A tyrosine on a strand, with a histidine and a phenylalanine in nearby loops, gave an aromatic character to one end of the site studied here. The target was an anaerobic dehydrogenase from the FCB group of bacteria, or possibly one domain of it, and the binder was a nanobody. All structures and effects on binding were computed predictions, and none was measured.

Target sequence: MNVFAEVEDHPGYYIFKCPGCGLAHYVNTNPEFGIVWQFNGNLVKPTISPSLFVNASGLNPTTPKCHSFIKEGKIEFLNDCTHELAGKIIDLTEI

Starting nanobody: EVQLVESGGGLVQAGGSLRLSCVASGIILGLHTMAWYRQPPGNERDWVATIDNRGTHYADSVKGRFTVSRDNAKNTLYLQMNSLEPEDTATYYCWDQTIEIWGQGTLVTVSS

Residues were numbered sequentially along each chain, without an antibody numbering scheme. At the start, the binder's CDR1 lay against the aromatic residues, CDR2 reached the target's Leu23 and Thr62, and CDR3 and the framework met the target loop from Asn55 to Thr62. In each round, a script made replacements in the parent, the best design up to that point.

## Round 1: positions 28 and 98

I28Y and T98Y together increased predicted affinity, and both were carried forward. In CDR1, Tyr28 lay against the target's His10, Tyr13 and Phe33, as isoleucine had, but offered them a broad ring. In CDR3, where threonine had made no lasting contact, Tyr98 reached the target's Tyr26, Asn28 and Trp37 and hydrogen-bonded to the Asn28 backbone. Either ring could have supplied the gain.

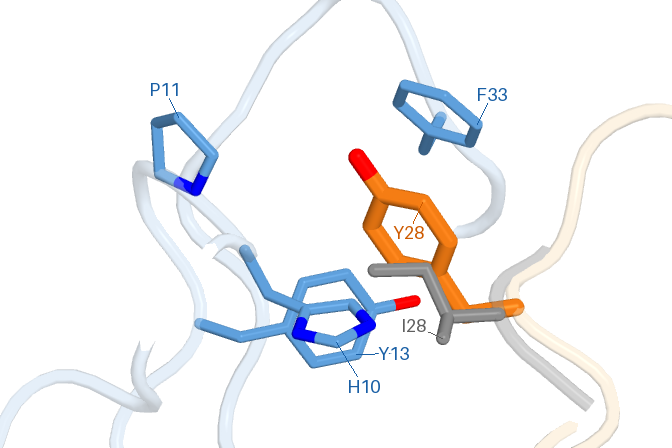
I28Y beside the target's His10, Pro11, Tyr13 and Phe33, with the old side chain gray, the new one orange and target residues blue. Each close-up shows one of several predicted models, with close polar atoms joined by dashes; a bond that most other predictions lack is treated as absent in the text.

## Round 2: positions 28, 54 and 97

With Y28I, R54K and Q97N, predicted affinity fell sharply. Ile28 retained the same aromatic neighbours, Lys54 added a hydrogen bond to the target's Gly22 backbone, and Asn97 added a backbone bond with its Asn55. Elsewhere, the binder's Tyr98 exchanged one backbone partner for another. The contacts did not explain so large a decrease, although losing the ring at position 28 was a plausible cause.

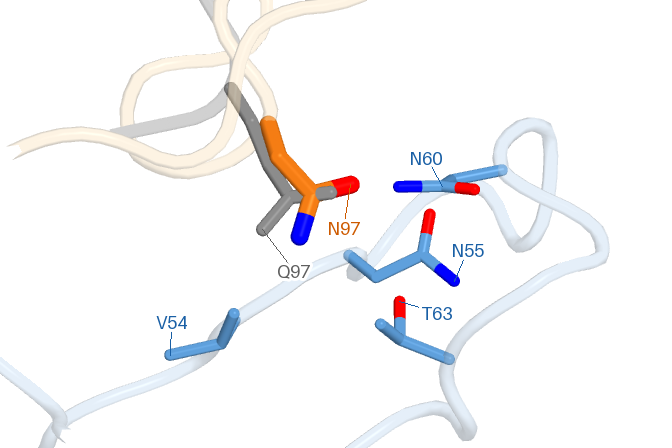
Q97N with the target's Val54, Asn55, Asn60 and Thr63.

## Round 3: positions 28, 53 and 98

The combination of Y28L, N53S and Y98E lowered predicted affinity. Leu28 no longer touched the target's Tyr13, and Glu98 gave up the tyrosine's contacts, merely grazing the target's Val54. The binder's position 53 was marginal before and after, so the two lost rings were the likelier explanation.

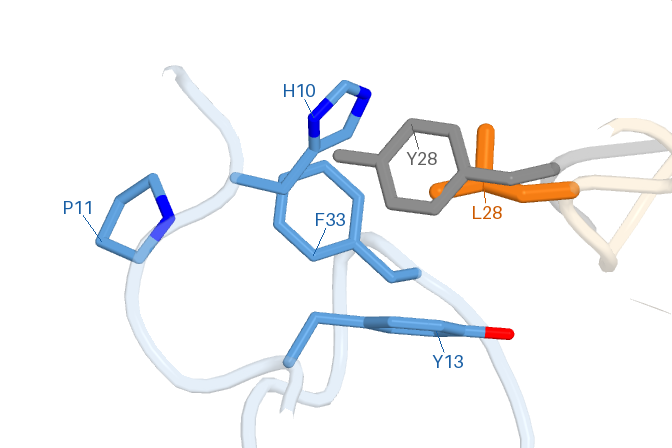
Y28L with the target's His10, Pro11, Tyr13 and Phe33.

## Round 4: positions 31, 33 and 97

L31F, T33I and Q97D raised predicted affinity and passed into the parent. Phe31 settled on the target's Val7 and Ile15, nonpolar partners suited to its ring, and left the His10, Tyr13 and Tyr26 contacts that leucine had made. Ile33 met the target's Leu23 and Thr63, where threonine had only brushed Asn60. Asp97 kept glutamine's hydrogen bond to the target's Asn60 and added bonds to Thr63 and the Asn55 backbone. CDR1 also gained backbone hydrogen bonds, so no single replacement could be credited.

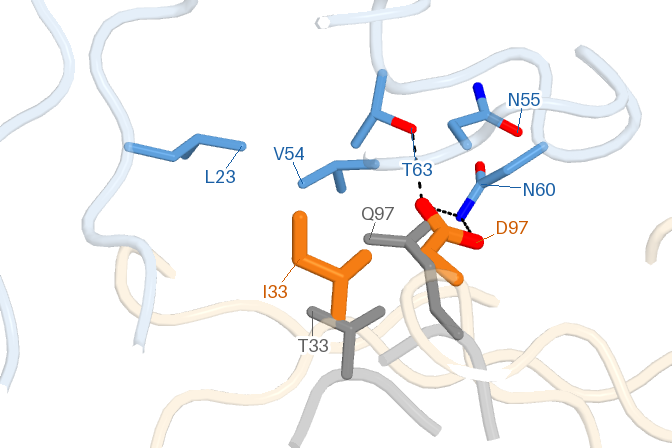
Q97D and T33I with the target's Leu23, Val54, Asn55, Asn60 and Thr63.

## Round 5: positions 31 and 33

Predicted affinity decreased after F31A and I33P. Alanine was apparently too short to reach the target's Val7 and Ile15, and proline barely met its Leu23 and Thr63. The backbone of the binder's Gly30 also lost its bond to the target's Tyr13, perhaps because CDR1 was less well supported.

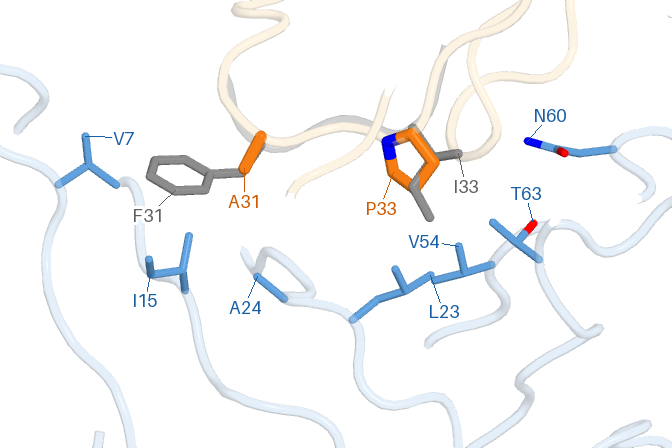
I33P and F31A with the target's Val7, Ile15, Leu23, Asn60 and Thr63.

## Round 6: positions 28 and 97

Y28G with D97R brought a large decrease in predicted affinity. The variant could not be placed on the target with confidence, so its contacts were unknown. Glycine removed the ring that had faced the target's aromatic cluster, while arginine put a long cation where a short acid had bonded to the target's Asn60 and Thr63. Either might have been disruptive.

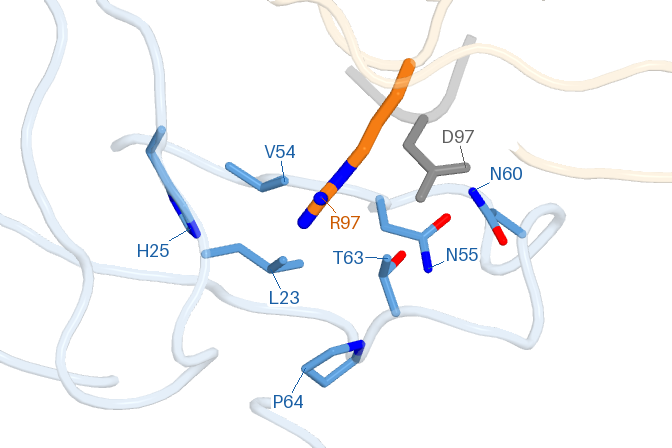
D97R with the target's Val54, Asn55, Asn60 and Thr63.

## Round 7: positions 52 and 53

D52N and N53S, both in CDR2, increased predicted affinity and were retained. Asn52 rested on the target's Leu23 as aspartate had. Ser53 preserved the hydrogen bond to the target's Ala24 backbone but no longer touched Leu23, and the binder's Ile33 drew back from Leu23 and Thr63. These contacts did not account for the gain, though removing a charge beside a leucine may have eased burial.

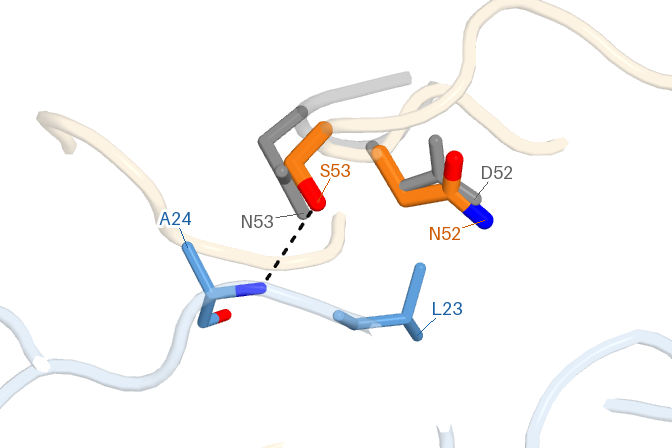
N53S and D52N with the target's Leu23 and Ala24.

## Round 8: positions 33 and 100

After I33H and E100I, predicted affinity was much lower. His33 gained contact with the target's Leu23 and a bond to its Ala24 backbone, but displaced or otherwise accompanied the loss of the binder's Asn52 contact with Leu23. Ile100 made no stable contact, whereas glutamate had hydrogen-bonded to the backbone of the target's Ala56 and Ser57 and to the serine side chain. A hydrocarbon could not replace those bonds, which probably contributed to the decrease.

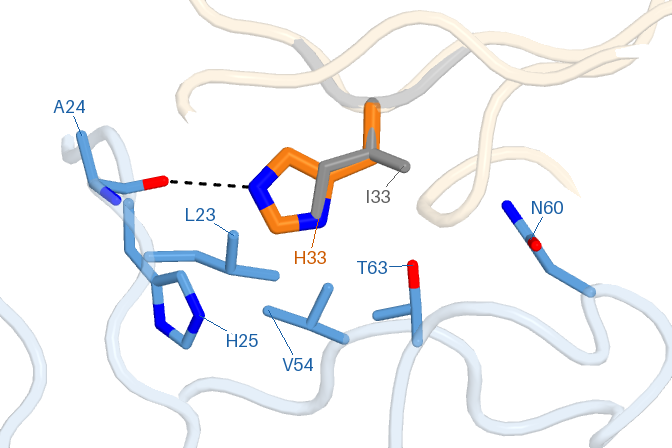
I33H with the target's Leu23, Ala24, His25 and Val54.

## Round 9: positions 28, 32 and 98

Y28I, H32R and Y98D cut predicted affinity steeply. Ile28 stayed in the aromatic cluster but lacked the parent's backbone bonds to the target's Tyr13 and Phe33. Arg32 bonded to the target's Tyr26 in place of histidine's partner, Tyr13. Asp98 also bonded to Tyr26, while losing the target's His25 and Val54. The new polar contacts apparently did not compensate.

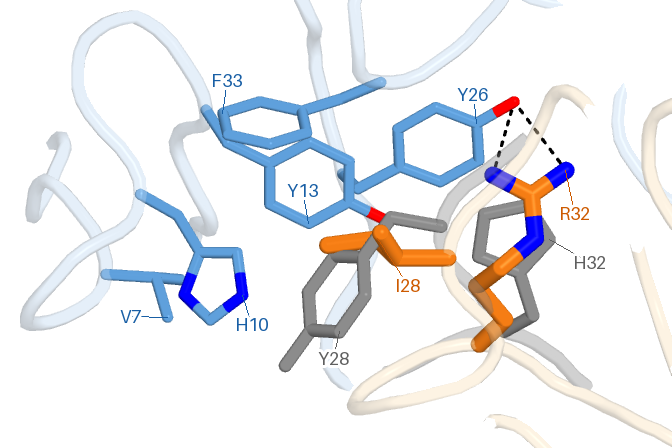
Y28I and H32R with the target's His10, Tyr13, Tyr26 and Phe33.

## Round 10: positions 54 and 100

The pair R54I and E100F reduced predicted affinity. Ile54 still touched the target's Leu23 but could not reproduce arginine's bond to the Gly22 backbone. Phe100 rested on the target's Ala56 without any of glutamate's hydrogen bonds. At both positions, nonpolar contact seemed a poor substitute for bonding to exposed backbone.

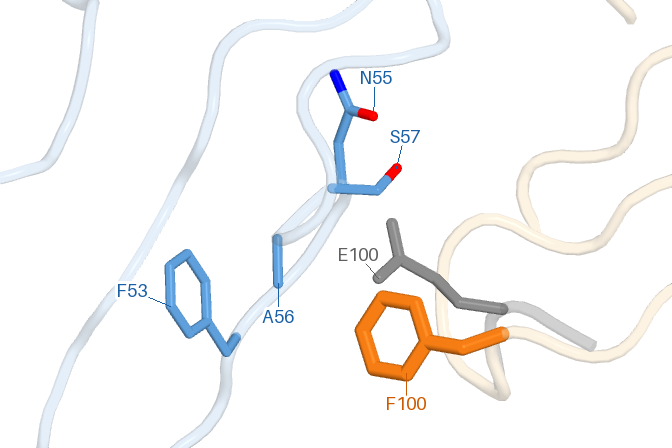
E100F with the target's Phe53, Asn55, Ala56 and Ser57.

## Round 11: positions 28 and 98

Y28I and Y98T, which restored the starting residues, caused a large drop in predicted affinity. Ile28 kept its aromatic neighbours and the backbone bond with the target's Phe33, but the backbones of binder residues 28 and 30 both lost their bonds to the target's Tyr13. Thr98 touched only the target's Tyr26, leaving His25 and Val54. The tyrosine pair thus still mattered in the altered background.

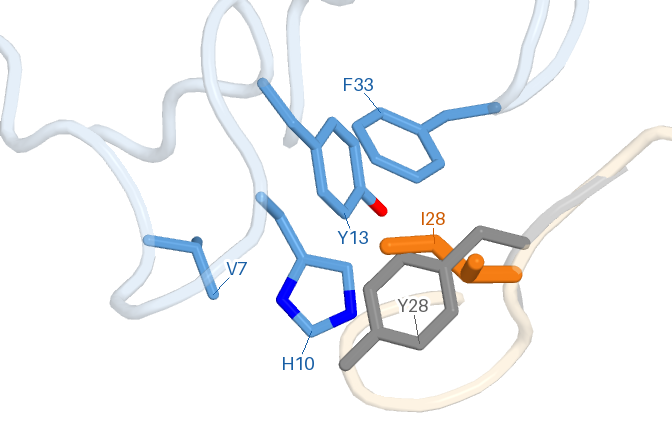
Y28I with the target's Val7, His10, Tyr13 and Phe33.

## Round 12: positions 52, 54 and 98

Predicted affinity declined greatly with N52P, R54I and Y98W. Pro52 remained on the target's Leu23, but Ile54 scarcely reached it and lost the Gly22 bond. Trp98 covered the target's His25, Tyr26 and Val54 without tyrosine's hydrogen bond to His25. The binder's Tyr37 and Thr50 also lost packing against the target's Leu59 and Thr62, respectively, suggesting a shift that spread beyond the replaced residues.

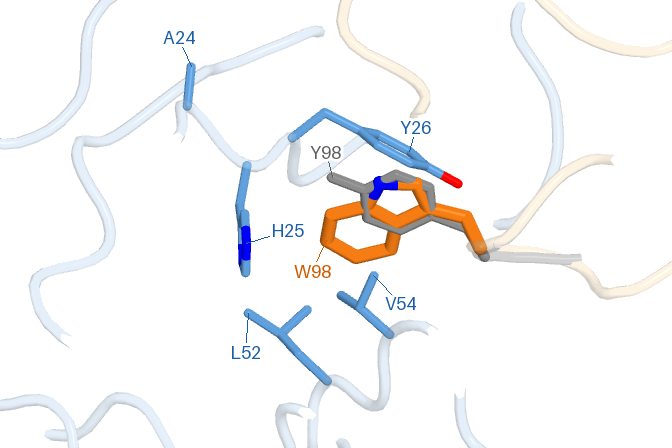
Y98W with the target's Ala24, His25, Tyr26 and Val54.

## Round 13: positions 28 and 52

Y28G combined with N52F decreased predicted affinity severely. The nanobody adopted a different pose, in which Gly28 had no persistent contact and Phe52 lay against the target's Val7, Tyr13 and Tyr26, away from Leu23. The new ring may have been drawn to the aromatic surface that CDR1 had previously held.

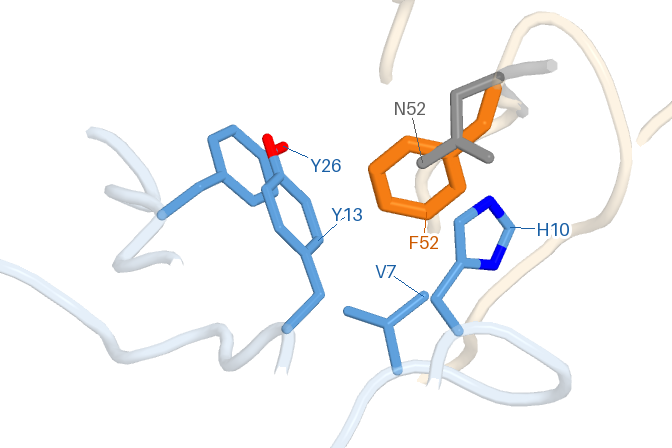
N52F with the target's Val7, His10, Tyr13 and Tyr26, the old binder being laid onto the new pose.

## Round 14: positions 28 and 98

For Y28I with Y98D, predicted affinity went down. CDR1 lost its backbone bonds to the target's Tyr13 and Phe33, and Asp98 retained only the target's Tyr26. The decrease was smaller than in round 9, which differed only by H32R, so histidine appeared preferable to arginine at position 32. The contacts did not show why Asp98 fared better than the Thr98 of round 11.

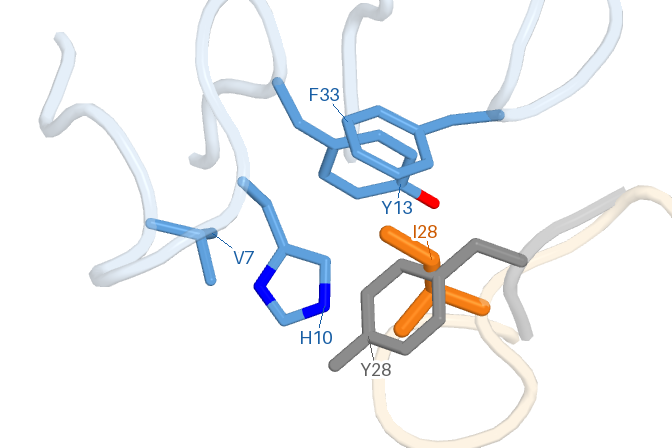
Y28I alongside the target's Val7, His10, Tyr13 and Phe33.

## Round 15: positions 33 and 97

I33K and D97E produced a steep decrease in predicted affinity. No reliable pose emerged. Lysine brought a charge to a position that had lightly touched the target's Leu23 and Val54, and glutamate's extra carbon may have misplaced the carboxylate that bonded to its Asn60 and Thr63. The two effects could not be separated.

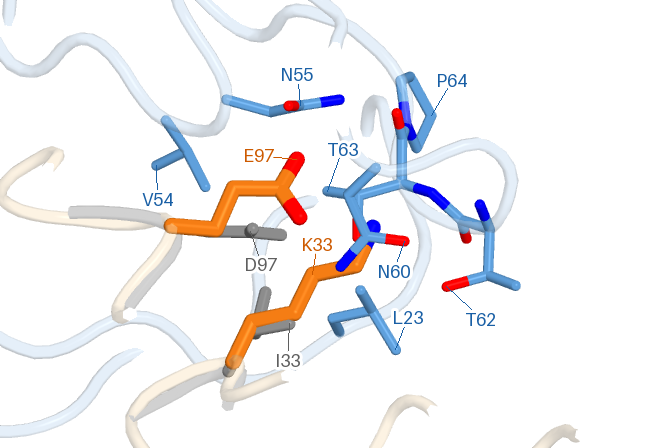
D97E and I33K with the target's Leu23, Asn55, Asn60 and Thr63, the variant being laid onto the parent's pose.

## Round 16: positions 28 and 98

Y28F and Y98T lowered predicted affinity. Phe28 preserved all of tyrosine's contacts, whereas Thr98 again lost the target's His25 and Val54, making it the likelier cause. The decrease was milder than in round 11, which differed only in having isoleucine at position 28. That comparison favored a ring there, even one without a hydroxyl.

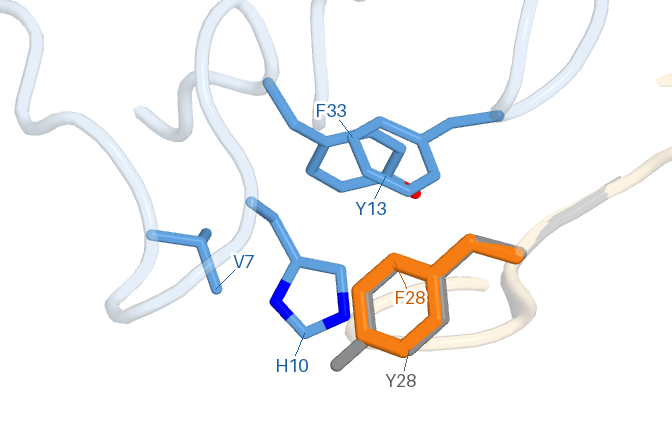
Y28F with the target's Val7, His10, Tyr13 and Phe33.

## The final design

The best design was that of round 7, carrying I28Y, L31F, T33I, D52N, N53S, Q97D and T98Y. Its predicted affinity was far higher than that of the starting nanobody, and its interface was modelled with confidence.

Final sequence: EVQLVESGGGLVQAGGSLRLSCVASGIYLGFHIMAWYRQPPGNERDWVATINSRGTHYADSVKGRFTVSRDNAKNTLYLQMNSLEPEDTATYYCWDDYIEIWGQGTLVTVSS

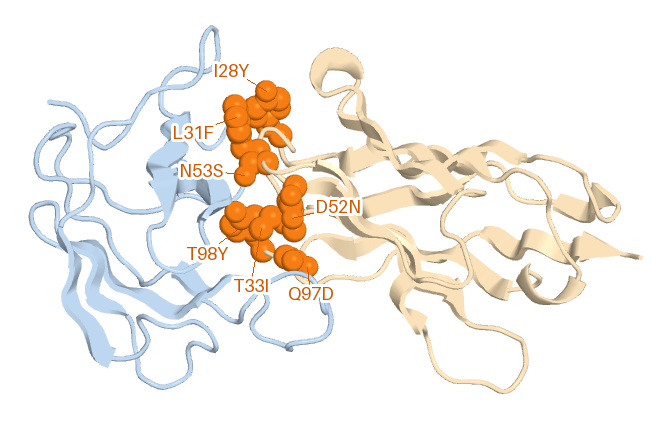
The whole final complex, with the target pale blue, the binder pale orange and side chains that differ from the start as orange spheres.

The predictions favored aromatic residues on the target's aromatic and nonpolar surface: a ring at binder position 28 against His10, Tyr13 and Phe33, phenylalanine at 31 over Val7 and Ile15, histidine at 32 bonding to Tyr13, and tyrosine at 98 across His25, Tyr26 and Val54. Much of this evidence came from combined replacements, with positions 28 and 32 supported by direct comparisons.

Elsewhere they favored well-placed polar groups. The binder's Asp97 bonded to the target's Asn60 and Thr63, Glu100 to its Ala56 and Ser57, and Ser53 and Arg54 to the backbone of its Ala24 and Gly22, with a neutral Asn52 beside Leu23. The binder's Tyr37, Trp47, Thr50, His57, Trp95 and Trp102 met the target loop from Leu59 to Thr62 but were never varied.

The changes to avoid, judged by the variants that contained them, were removing the rings at binder positions 28, 31 or 98, lengthening the side chain at 97, making 54 or 100 hydrophobic, introducing arginine at 32, exchanging Ile33 for proline, histidine or lysine, and placing proline or a bulky ring at 52.